The target is YcgF, a blue light- and temperature-regulated antirepressor from Gammaproteobacteria.

Target sequence: MFLVRLVYASRVSDSLSTDDVAQILEHSRSNNRSHDISGLLCFNHEYFLQCLEGSRARVNALYQRILSDTRHQDILLLSYGEITERNFGRWSMGYIPASSIIRETTMRFSGKSEFNPYEMTGDSAHALLVELARNTPTLE

Starting antibody Fv: VH: QITLKESGPTLVKPTQTLTLTCTFSGFSLTEPGIGVSWIRQPPGKALEWLASIRSNDKKSYNPSLKSRLTVTKDTSKNQVVLTMTNMDPVDTATYYCARKNFSPTDYWGQGTLVTVSS VL: DIQMTQSPSSLSTSVGDRVTITCRASQDVFAFLAWYQQKPGKAPKLLIYDAPPHSSGVASRFSGSGSGTDFTFTISSLQPEDVATYFCQQGAREPLTFGQGTKLEIK

In silico complex, binder last:
């Protein structure tokens, strides 16, 4: 059984509402818990940036469901690979609103101060998520 | 600079229909994630959300008042209109329009007091 | 509907004191909780949103914490201009709902 990490970005359709995000988080927490998937989601009204960690088969199956989800547009795989340990193992799905990221933190991992995962490398996007996880309380 | 302003009658008789217009500037209701909400506050009481309309034209209403409320927008005029039917003295309140920027309600109008009495 | 229970309903304290107001949601609202200040005859003013302390354009003495259902608003050192009513509001689910408010006064 291979432990993998998958990082992707997407654009949300039609001005995602907070109610839509709440539904996504509830579903993700239930699904990920039952399949031993961990991860972190960073989001605003325009973008998702998400990291998923788990077995190869389960992460690939979840990504296939994400690809068919009409709430995601222009899905861009930023990084995929085998890993030796989880970074987000304390969450079945952690979450951070992009509005909570200070400009100095964004500038450490991007050439611009605006949160735009489409303008980041996979390594930089992952490093941003790891940094944000350090300051995020453990929640289920 | 973002501003919102409520306009409409300040006195309404019971059973009449209230029509309030929100005129705003400094943003467009075509921007993703942006909405305009109507919120009221009876004197000395808590705020109560009435309705919202979003840039994608999705409308939502407080279920307890849904049959009495209609919200519409005119993006070319930067206006949102609230209609509330069958007004009653208990509906006496300050009515606000406010911008919902995805999660928070970040800019509020000054509010307009609407009194419902004979 | 998500009920927002705010505590205390009123508070009287001294300039320089630390003030703590709590807000509890009847259901999970994730990080989508905001705090507002309202002075008499004025519209509410947004202070904190999205549940980590966020004070952009707002005095650093104001902060918020919490997530899920239990949230705290803090004024680290009360100033005379902070006399107001403070409300929490969940923005996760419609109908959007507000706490009943905490009236803050100086002794």
């Amino acid at each position: 059984m291979f432990l993998v990490r998958l990082v992707y970005a997407s654009r949300v359709s039609d001005s995602l509402s907070t109610d839509d995000v709440a539904q996504i988080l509830e579903h993700s927490r239930s699904n990920n818990r039952s399949h031993d998937i961990s991860g972190l989601l960073c989001f605003n009204h325009e973008y998702f940036l998400q990291c998923l960690e788990g077995s190869r088969a389960r992460v690939n199956a979840l990504y296939q469901r994400i690809l068919s989800d009409t709430r995601h547009q222009d899905i861009l795989l930023l990084s995929y690979g085998e890993i030796t340990e989880r970074n987000f193992g304390r969450w079945s799905m952690g979450y951070i609103p992009a509005s909570s990221i200070i400009r100095e933190t964004t500038m450490r991992f991007s050439g611009k101060s605006e949160f735009n995962p489409y303008e980041m490398t996979g390594d930089s996007a992952h490093a941003l998520l790891v940094e944000l996880a350090r300051n995020t309380p453990t929640l289920e | 600079q973002i501003t919102l302003k409520e306009s409409g009658p300040t006195l309404v008789k019971p059973t009449q229909t209230l029509t309030l217009t929100c005129t705003f500037s400094g943003f467009s209701l075509t921007e993703p994630g942006i909405g305009v909400s109507w919120i009221r506050q009876p004197p000395g009481k808590a705020l109560e959300w009435l309705a919202s309309i979003r840039s994608n034209d999705k409308k939502s209403y407080n279920p307890s008042l849904k049959s009495r409320l209609t919200v519409t927008k005119d993006t070319s005029k930067n206006q949102v209109v609230l209609t509330m039917t069958n007004m009653d003295p208990v509906d006496t309140a300050t009515y606000y329009c406010a911008r919902k920027n995805f999660s928070p309600t970040d800019y509020w109008g000054q509010g307009t007091l609407v009194t419902v009495s004979s | 509907d998500i009920q927002m229970t705010q505590s205390p309903s009123s508070l009287s304290t001294s300039v320089g004191d630390r003030v703590t107001i709590t807000c509890r949601a009847s259901q999970d609202v994730f990080a989508f909780l905001a705090w507002y200040q309202q002075k008499p005859g004025k519209a509410p003013k947004l202070l904190i949103y999205d549940a980590p302390p966020h004070s952009s354009g707002v005095a650093s003495r104001f902060s918020g914490s919490g997530s899920g259902t239990d949230f705290t608003f803090t004024i680290s050192s009360l100033q005379p201009e902070d006399v107001a009513t403070y409300f929490c509001q969940q923005g996760a689910r419609e109908p959007l709902t507000f706490g009943q408010g905490t009236k803050l006064e100086i002794k």

All structures and binding outcomes here were predicted by computer, not measured.

The first round changed VL glycine 91 to leucine and alanine 92 to valine in CDR-L3 (numbering each chain sequentially). The pair was expected to hurt badly relative to the start, the initial reference. Gly91 and Ala92 had made backbone hydrogen bonds to target Thr18 and Asp19, respectively, and the variant could not be placed confidently. Added bulk may have prevented that close approach.

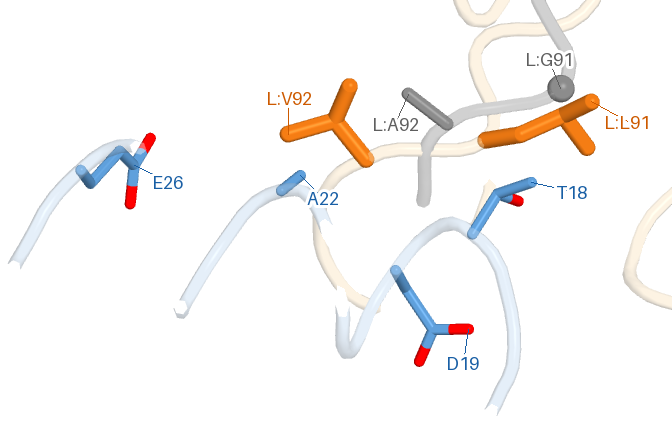
VL glycine 91 to leucine and alanine 92 to valine, with old side chains gray, new ones orange, and target residues including Thr18 and Asp19 blue. Dashes in these pictures mark polar contacts in a single prediction; a bond that most other predictions lack is treated as absent in the text.

Next came VL alanine 31 to valine, proline 52 to serine and proline 53 to threonine. This design outperformed the start in silico and became the reference. Val31 kept alanine's contact with target Tyr95 and also reached Pro97, while position 52 still only grazed target Ser100. Where Pro53 had lacked a steady partner, Thr53 packed against target Ser99 and hydrogen-bonded to it. These gains plausibly outweighed the loss of VL Ala92's bond to target Asp19.

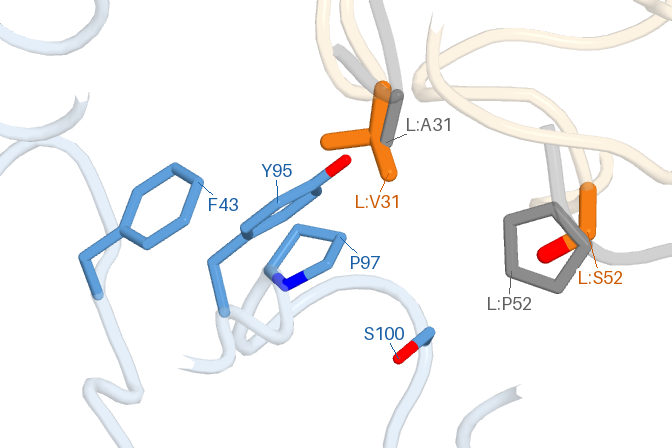
VL alanine 31 to valine and proline 52 to serine, near target Tyr95, Pro97 and Ser100.

Round three combined VH proline 32 to alanine with VL phenylalanine 30 to leucine, glycine 91 to asparagine and alanine 92 to tyrosine. By the model, it was far less likely to bind than the reference, and no reliable complex emerged. Phe30, in CDR-L1, had lain against the target's helical Ala22, Leu25, Glu26 and Arg29, plus strand residue Tyr95. Losing that broad ring or crowding CDR-L3 could have been responsible.

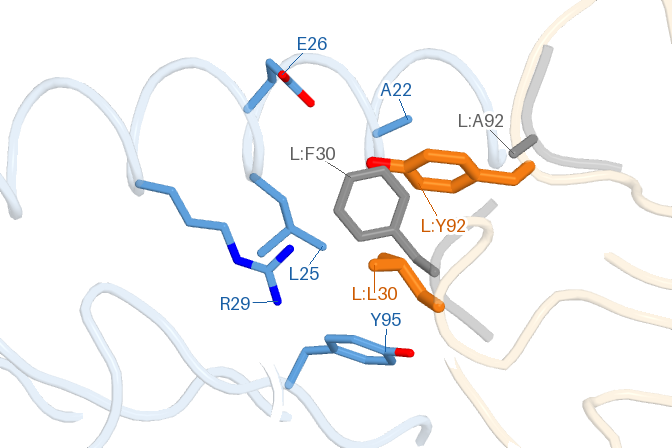
VL phenylalanine 30 to leucine and alanine 92 to tyrosine, beside target Ala22, Leu25 and Tyr95.

Changing VH proline 32 to histidine, with VL phenylalanine 32 to leucine, serine 52 to glutamine and glycine 91 to tyrosine, was expected to reduce affinity sharply. His32 gained a hydrogen bond to target Asp14, and Gln52 rested against target Ser100. However, Leu32 lost the ring's contacts with target Thr18 and Val21, Tyr91 traded the backbone bond to Thr18 for packing, and VH Phe102 left target Ser17 and Thr18. Disruption around Thr18 apparently outweighed the gains.

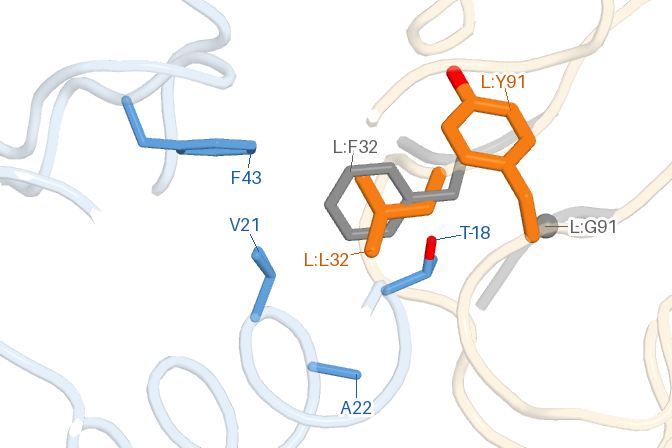
VL phenylalanine 32 to leucine and glycine 91 to tyrosine, with target Thr18, Val21 and Phe43.

Round five, VL phenylalanine 30 to arginine and arginine 93 to lysine, greatly underperformed in silico, leaving the binding geometry uncertain. Arg93 had formed a salt bridge with target Glu26. Lysine preserved the charge, so the likelier culprit was arginine on Phe30's partly hydrophobic patch.

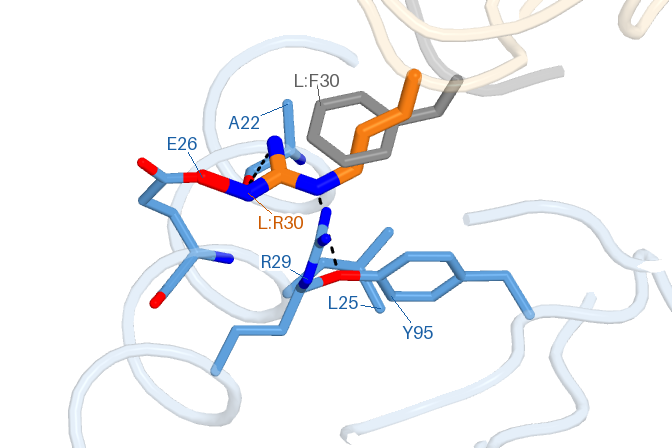
VL phenylalanine 30 to arginine, near target Leu25, Glu26 and Arg29.

Together, VL phenylalanine 30 to valine, tyrosine 49 to histidine and glutamate 94 to arginine were expected to hurt severely. No dependable placement was found. Reversing Glu94's charge might have eased repulsion from target Asp19, but the round also removed Phe30's ring and altered framework Tyr49, which had leaned on target Ser99.

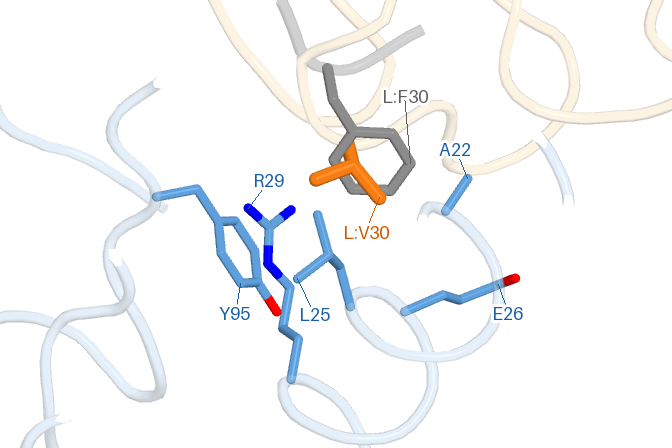
VL phenylalanine 30 to valine, beside target Ala22, Leu25 and Tyr95.

With VH proline 32 to leucine and VL aspartate 50 to threonine, the model judged binding less likely. Leu32 packed against target Asp14, which proline had only brushed. Thr50 stayed against target Pro97 but lost aspartate's hydrogen bond to target Ser99, and VL Tyr49 lost that serine too. A carboxylate seemed the better partner for its hydroxyl.

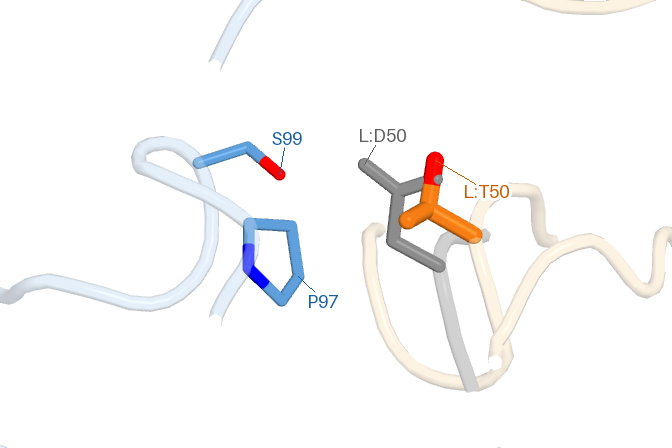
VL aspartate 50 to threonine, with target Pro97 and Ser99.

Round eight changed VH asparagine 56 to threonine, VL phenylalanine 30 to tyrosine and VL aspartate 50 to lysine. Expected affinity fell steeply, and the complex could not be modelled confidently. Asn56 had touched target Ser15. Lysine could not accept a hydrogen bond from target Ser99 as aspartate could, and tyrosine's hydroxyl may have fitted poorly, but neither effect was isolated.

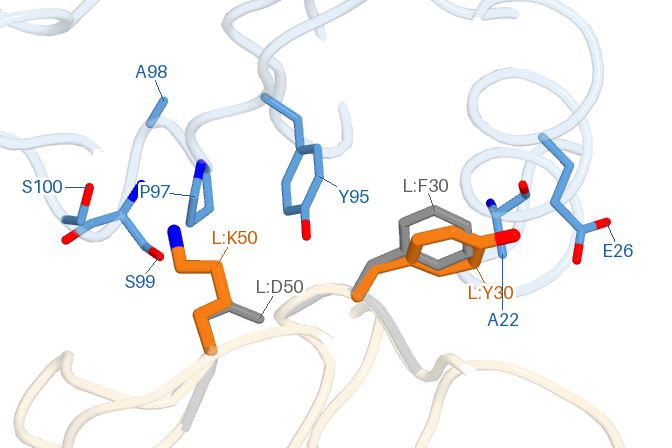
VL phenylalanine 30 to tyrosine and aspartate 50 to lysine, overlaid on the earlier pose near target Glu26, Tyr95 and Ser99.

The combination of VH arginine 54 to histidine, VH asparagine 56 to methionine and VL threonine 53 to glutamine underperformed in silico. His54 lost arginine's hydrogen bond to target Ser17, and position 56 shifted from target Ser15 to Asp14. Gln53 touched target Ser99 and Ser100 without threonine's hydrogen bonds. Packing appeared a poor substitute for bonding to these serines.

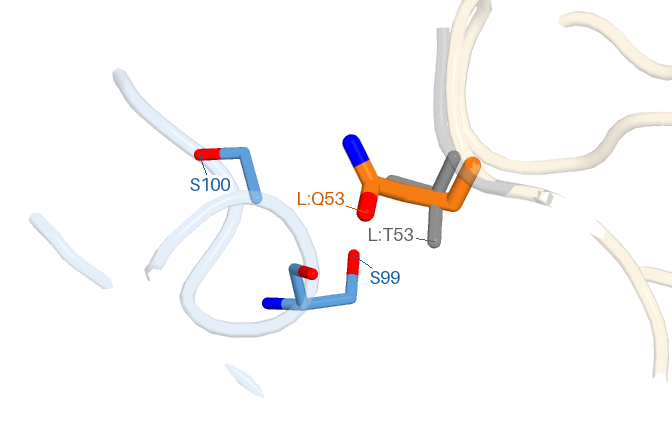
VL threonine 53 to glutamine, beside target Ser99 and Ser100.

Changing VH threonine 105 to isoleucine and VL serine 55 to glutamine left predicted binding about the same, and the reference stayed. Neither position engaged the target steadily before or after. VH Asn56 slipped off target Ser15 at little apparent cost.

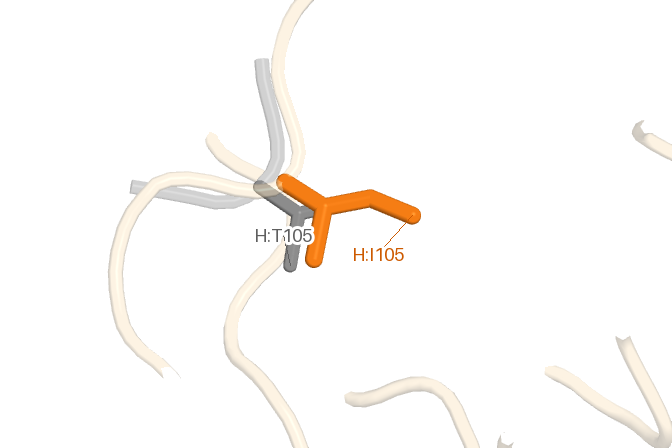
VH threonine 105 to isoleucine, with no target residue close enough to draw.

In round eleven, VL phenylalanine 30 to histidine and threonine 53 to valine were expected to reduce affinity. His30 retained most of the ring's packing and hydrogen-bonded to target Glu26 and Arg29. Valine, shaped like threonine but without its hydroxyl, touched target Ser99 and Ser100 but lost the bonds to Ser99. That loss or the more polar ring could explain the decline.

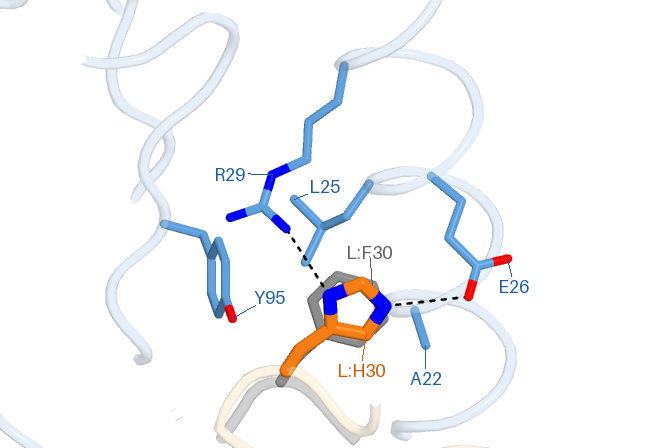
VL phenylalanine 30 to histidine, near target Glu26, Arg29 and Tyr95.

A design carrying VL phenylalanine 30 to alanine, aspartate 50 to tryptophan and glycine 91 to asparagine was far less likely to bind, by the model. It had no convincing bound arrangement. Alanine removed the ring that had covered the target helix, while the larger residues may have obstructed hydrogen bonds to target Ser99 and Thr18.

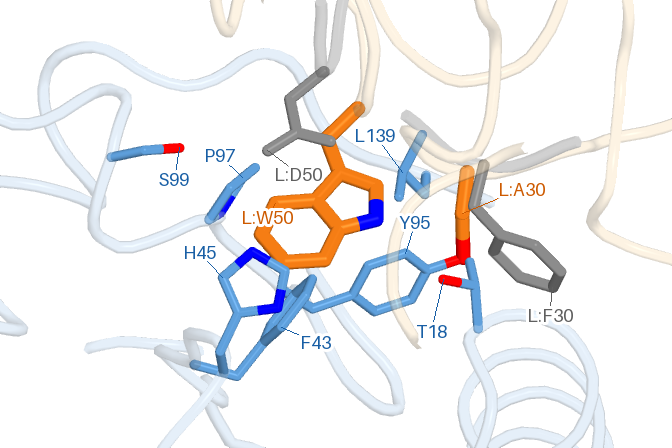
VL phenylalanine 30 to alanine and aspartate 50 to tryptophan, with target Tyr95, Pro97 and Ser99.

Pairing VH serine 103 to arginine with VL phenylalanine 30 to leucine was expected to hurt greatly. The model could not settle on a complex. Ser103 had only skimmed target Thr18, where arginine might not have fitted, and branched leucine may have replaced Phe30's flat face poorly.

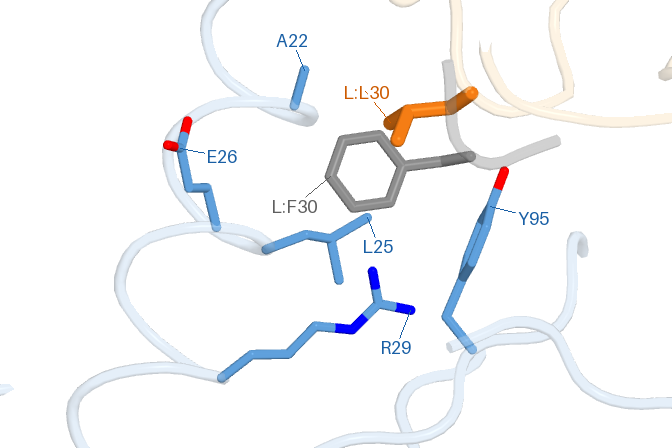
VL phenylalanine 30 to leucine, near target Ala22, Leu25 and Tyr95.

Round fourteen changed VH asparagine 101 to phenylalanine and VL alanine 92 to valine. The pair was expected to enhance affinity and joined the reference. Unlike the unengaged asparagine, Phe101 in CDR-H3 met target His45, a suitable partner for an aromatic ring. Val92 turned alanine's glancing contact into packing on target Thr18 and backbone bonds to Thr18 and Asp19, while VL Arg93 added a salt bridge to that aspartate. Valine's acceptance here suggested that Leu91 had been the first round's problem.

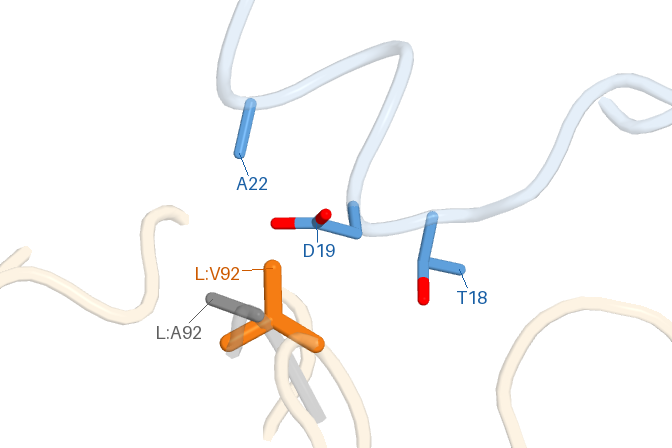
VL alanine 92 to valine, beside target Thr18, Asp19 and Ala22.

Against this reference, VL phenylalanine 32 to tyrosine and valine 92 to glutamine underperformed heavily in silico, yielding no trustworthy structure of the complex. Phe32 had nestled against target Thr18, Val21 and Phe43, a largely nonpolar spot that might not tolerate another hydroxyl. Glutamine may also have disturbed position 92's backbone bonds.

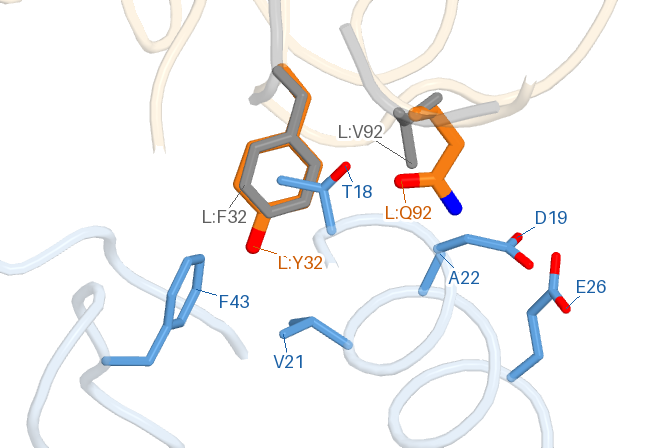
VL phenylalanine 32 to tyrosine and valine 92 to glutamine, overlaid on the earlier pose near target Thr18, Asp19 and Phe43.

Changing VL phenylalanine 30 to threonine, phenylalanine 32 to leucine and glycine 91 to threonine made binding much less likely in the model. Placement was uncertain, plausibly because both rings facing the target helix were gone and a branched residue stood where glycine had bonded to target Thr18.

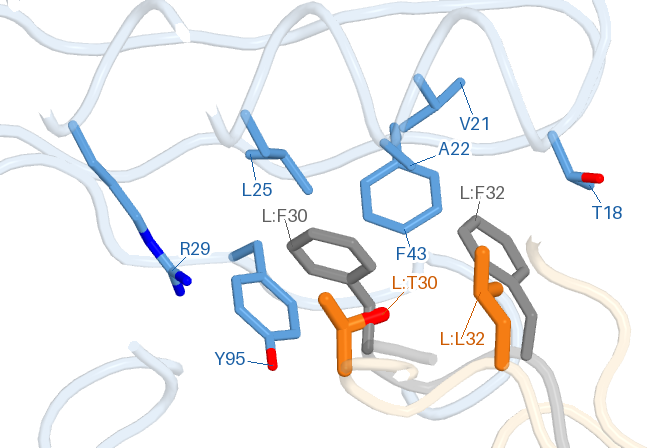
VL phenylalanine 30 to threonine and phenylalanine 32 to leucine, overlaid on the earlier pose near target Val21, Leu25 and Phe43.

Round seventeen changed VH glutamate 31 to threonine, glycine 33 to lysine, asparagine 56 to aspartate and lysine 100 to arginine. The set was expected to help and became the reference. Where glycine had lacked steady contact, Lys33 lay along target Asp14 and His45 and hydrogen-bonded to the target backbone at Ser13 and His45. Arg100 bonded to target Thr18, which lysine had merely grazed. Thr31 remained unengaged and Asp56 marginal. Meanwhile, VH Arg54 bonded to target Ser15's backbone, and VH Phe102 regained target Ser17 but lost Val21, Phe43 and Asn44. The two new long hydrogen-bond donors offered a plausible explanation, though neither was tested alone.

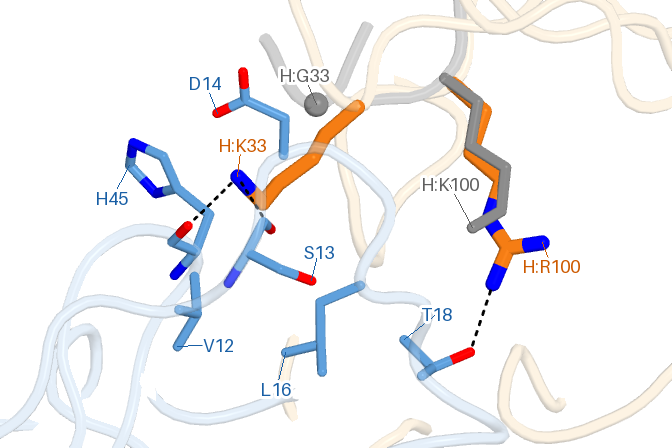
VH glycine 33 to lysine and lysine 100 to arginine, with target Ser13, Asp14, Thr18 and His45.

The best design combined rounds two, fourteen and seventeen, far outperformed the start in silico, and had a confidently predicted interface.

Its sequence: VH: QITLKESGPTLVKPTQTLTLTCTFSGFSLTTPKIGVSWIRQPPGKALEWLASIRSDDKKSYNPSLKSRLTVTKDTSKNQVVLTMTNMDPVDTATYYCARRFFSPTDYWGQGTLVTVSS VL: DIQMTQSPSSLSTSVGDRVTITCRASQDVFVFLAWYQQKPGKAPKLLIYDASTHSSGVASRFSGSGSGTDFTFTISSLQPEDVATYFCQQGVREPLTFGQGTKLEIK

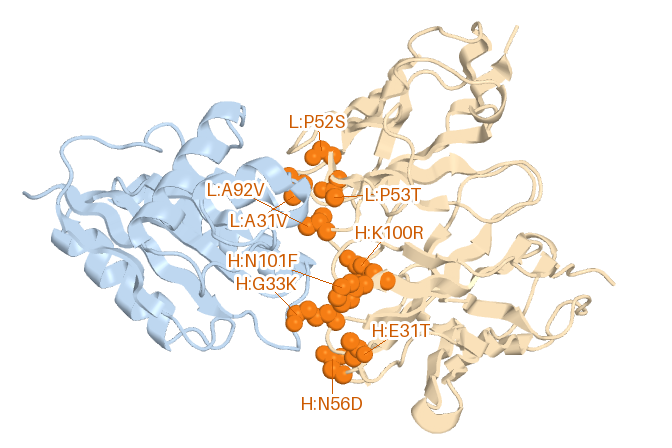
The final complex, with the target pale blue, the binder pale orange and changed side chains as orange spheres.

For this target, the predictions favored phenylalanines at VL 30 and 32, covering the helix from target Thr18 to Glu26 and the strand residues Phe43 and Tyr95. They favored glycine at VL 91 and valine at 92 for backbone bonds to target Thr18 and Asp19, with VL Asp28 and Arg93 complementing the helix's charges. Around target Pro97 and Ser99, they preferred valine at VL 31 for packing, and aspartate at 50 and threonine at 53 for hydrogen bonds. In VH, the favored design used aromatic rings at 101 and 102 against target His45, and long, positively charged donors at 33, 54 and 100 along target Ser13 to Thr18.

The predictions argued against enlarging VL Gly91, replacing either CDR-L1 phenylalanine, or giving up hydrogen bonds to target Ser99. Every design that did so underperformed, although each also carried other changes.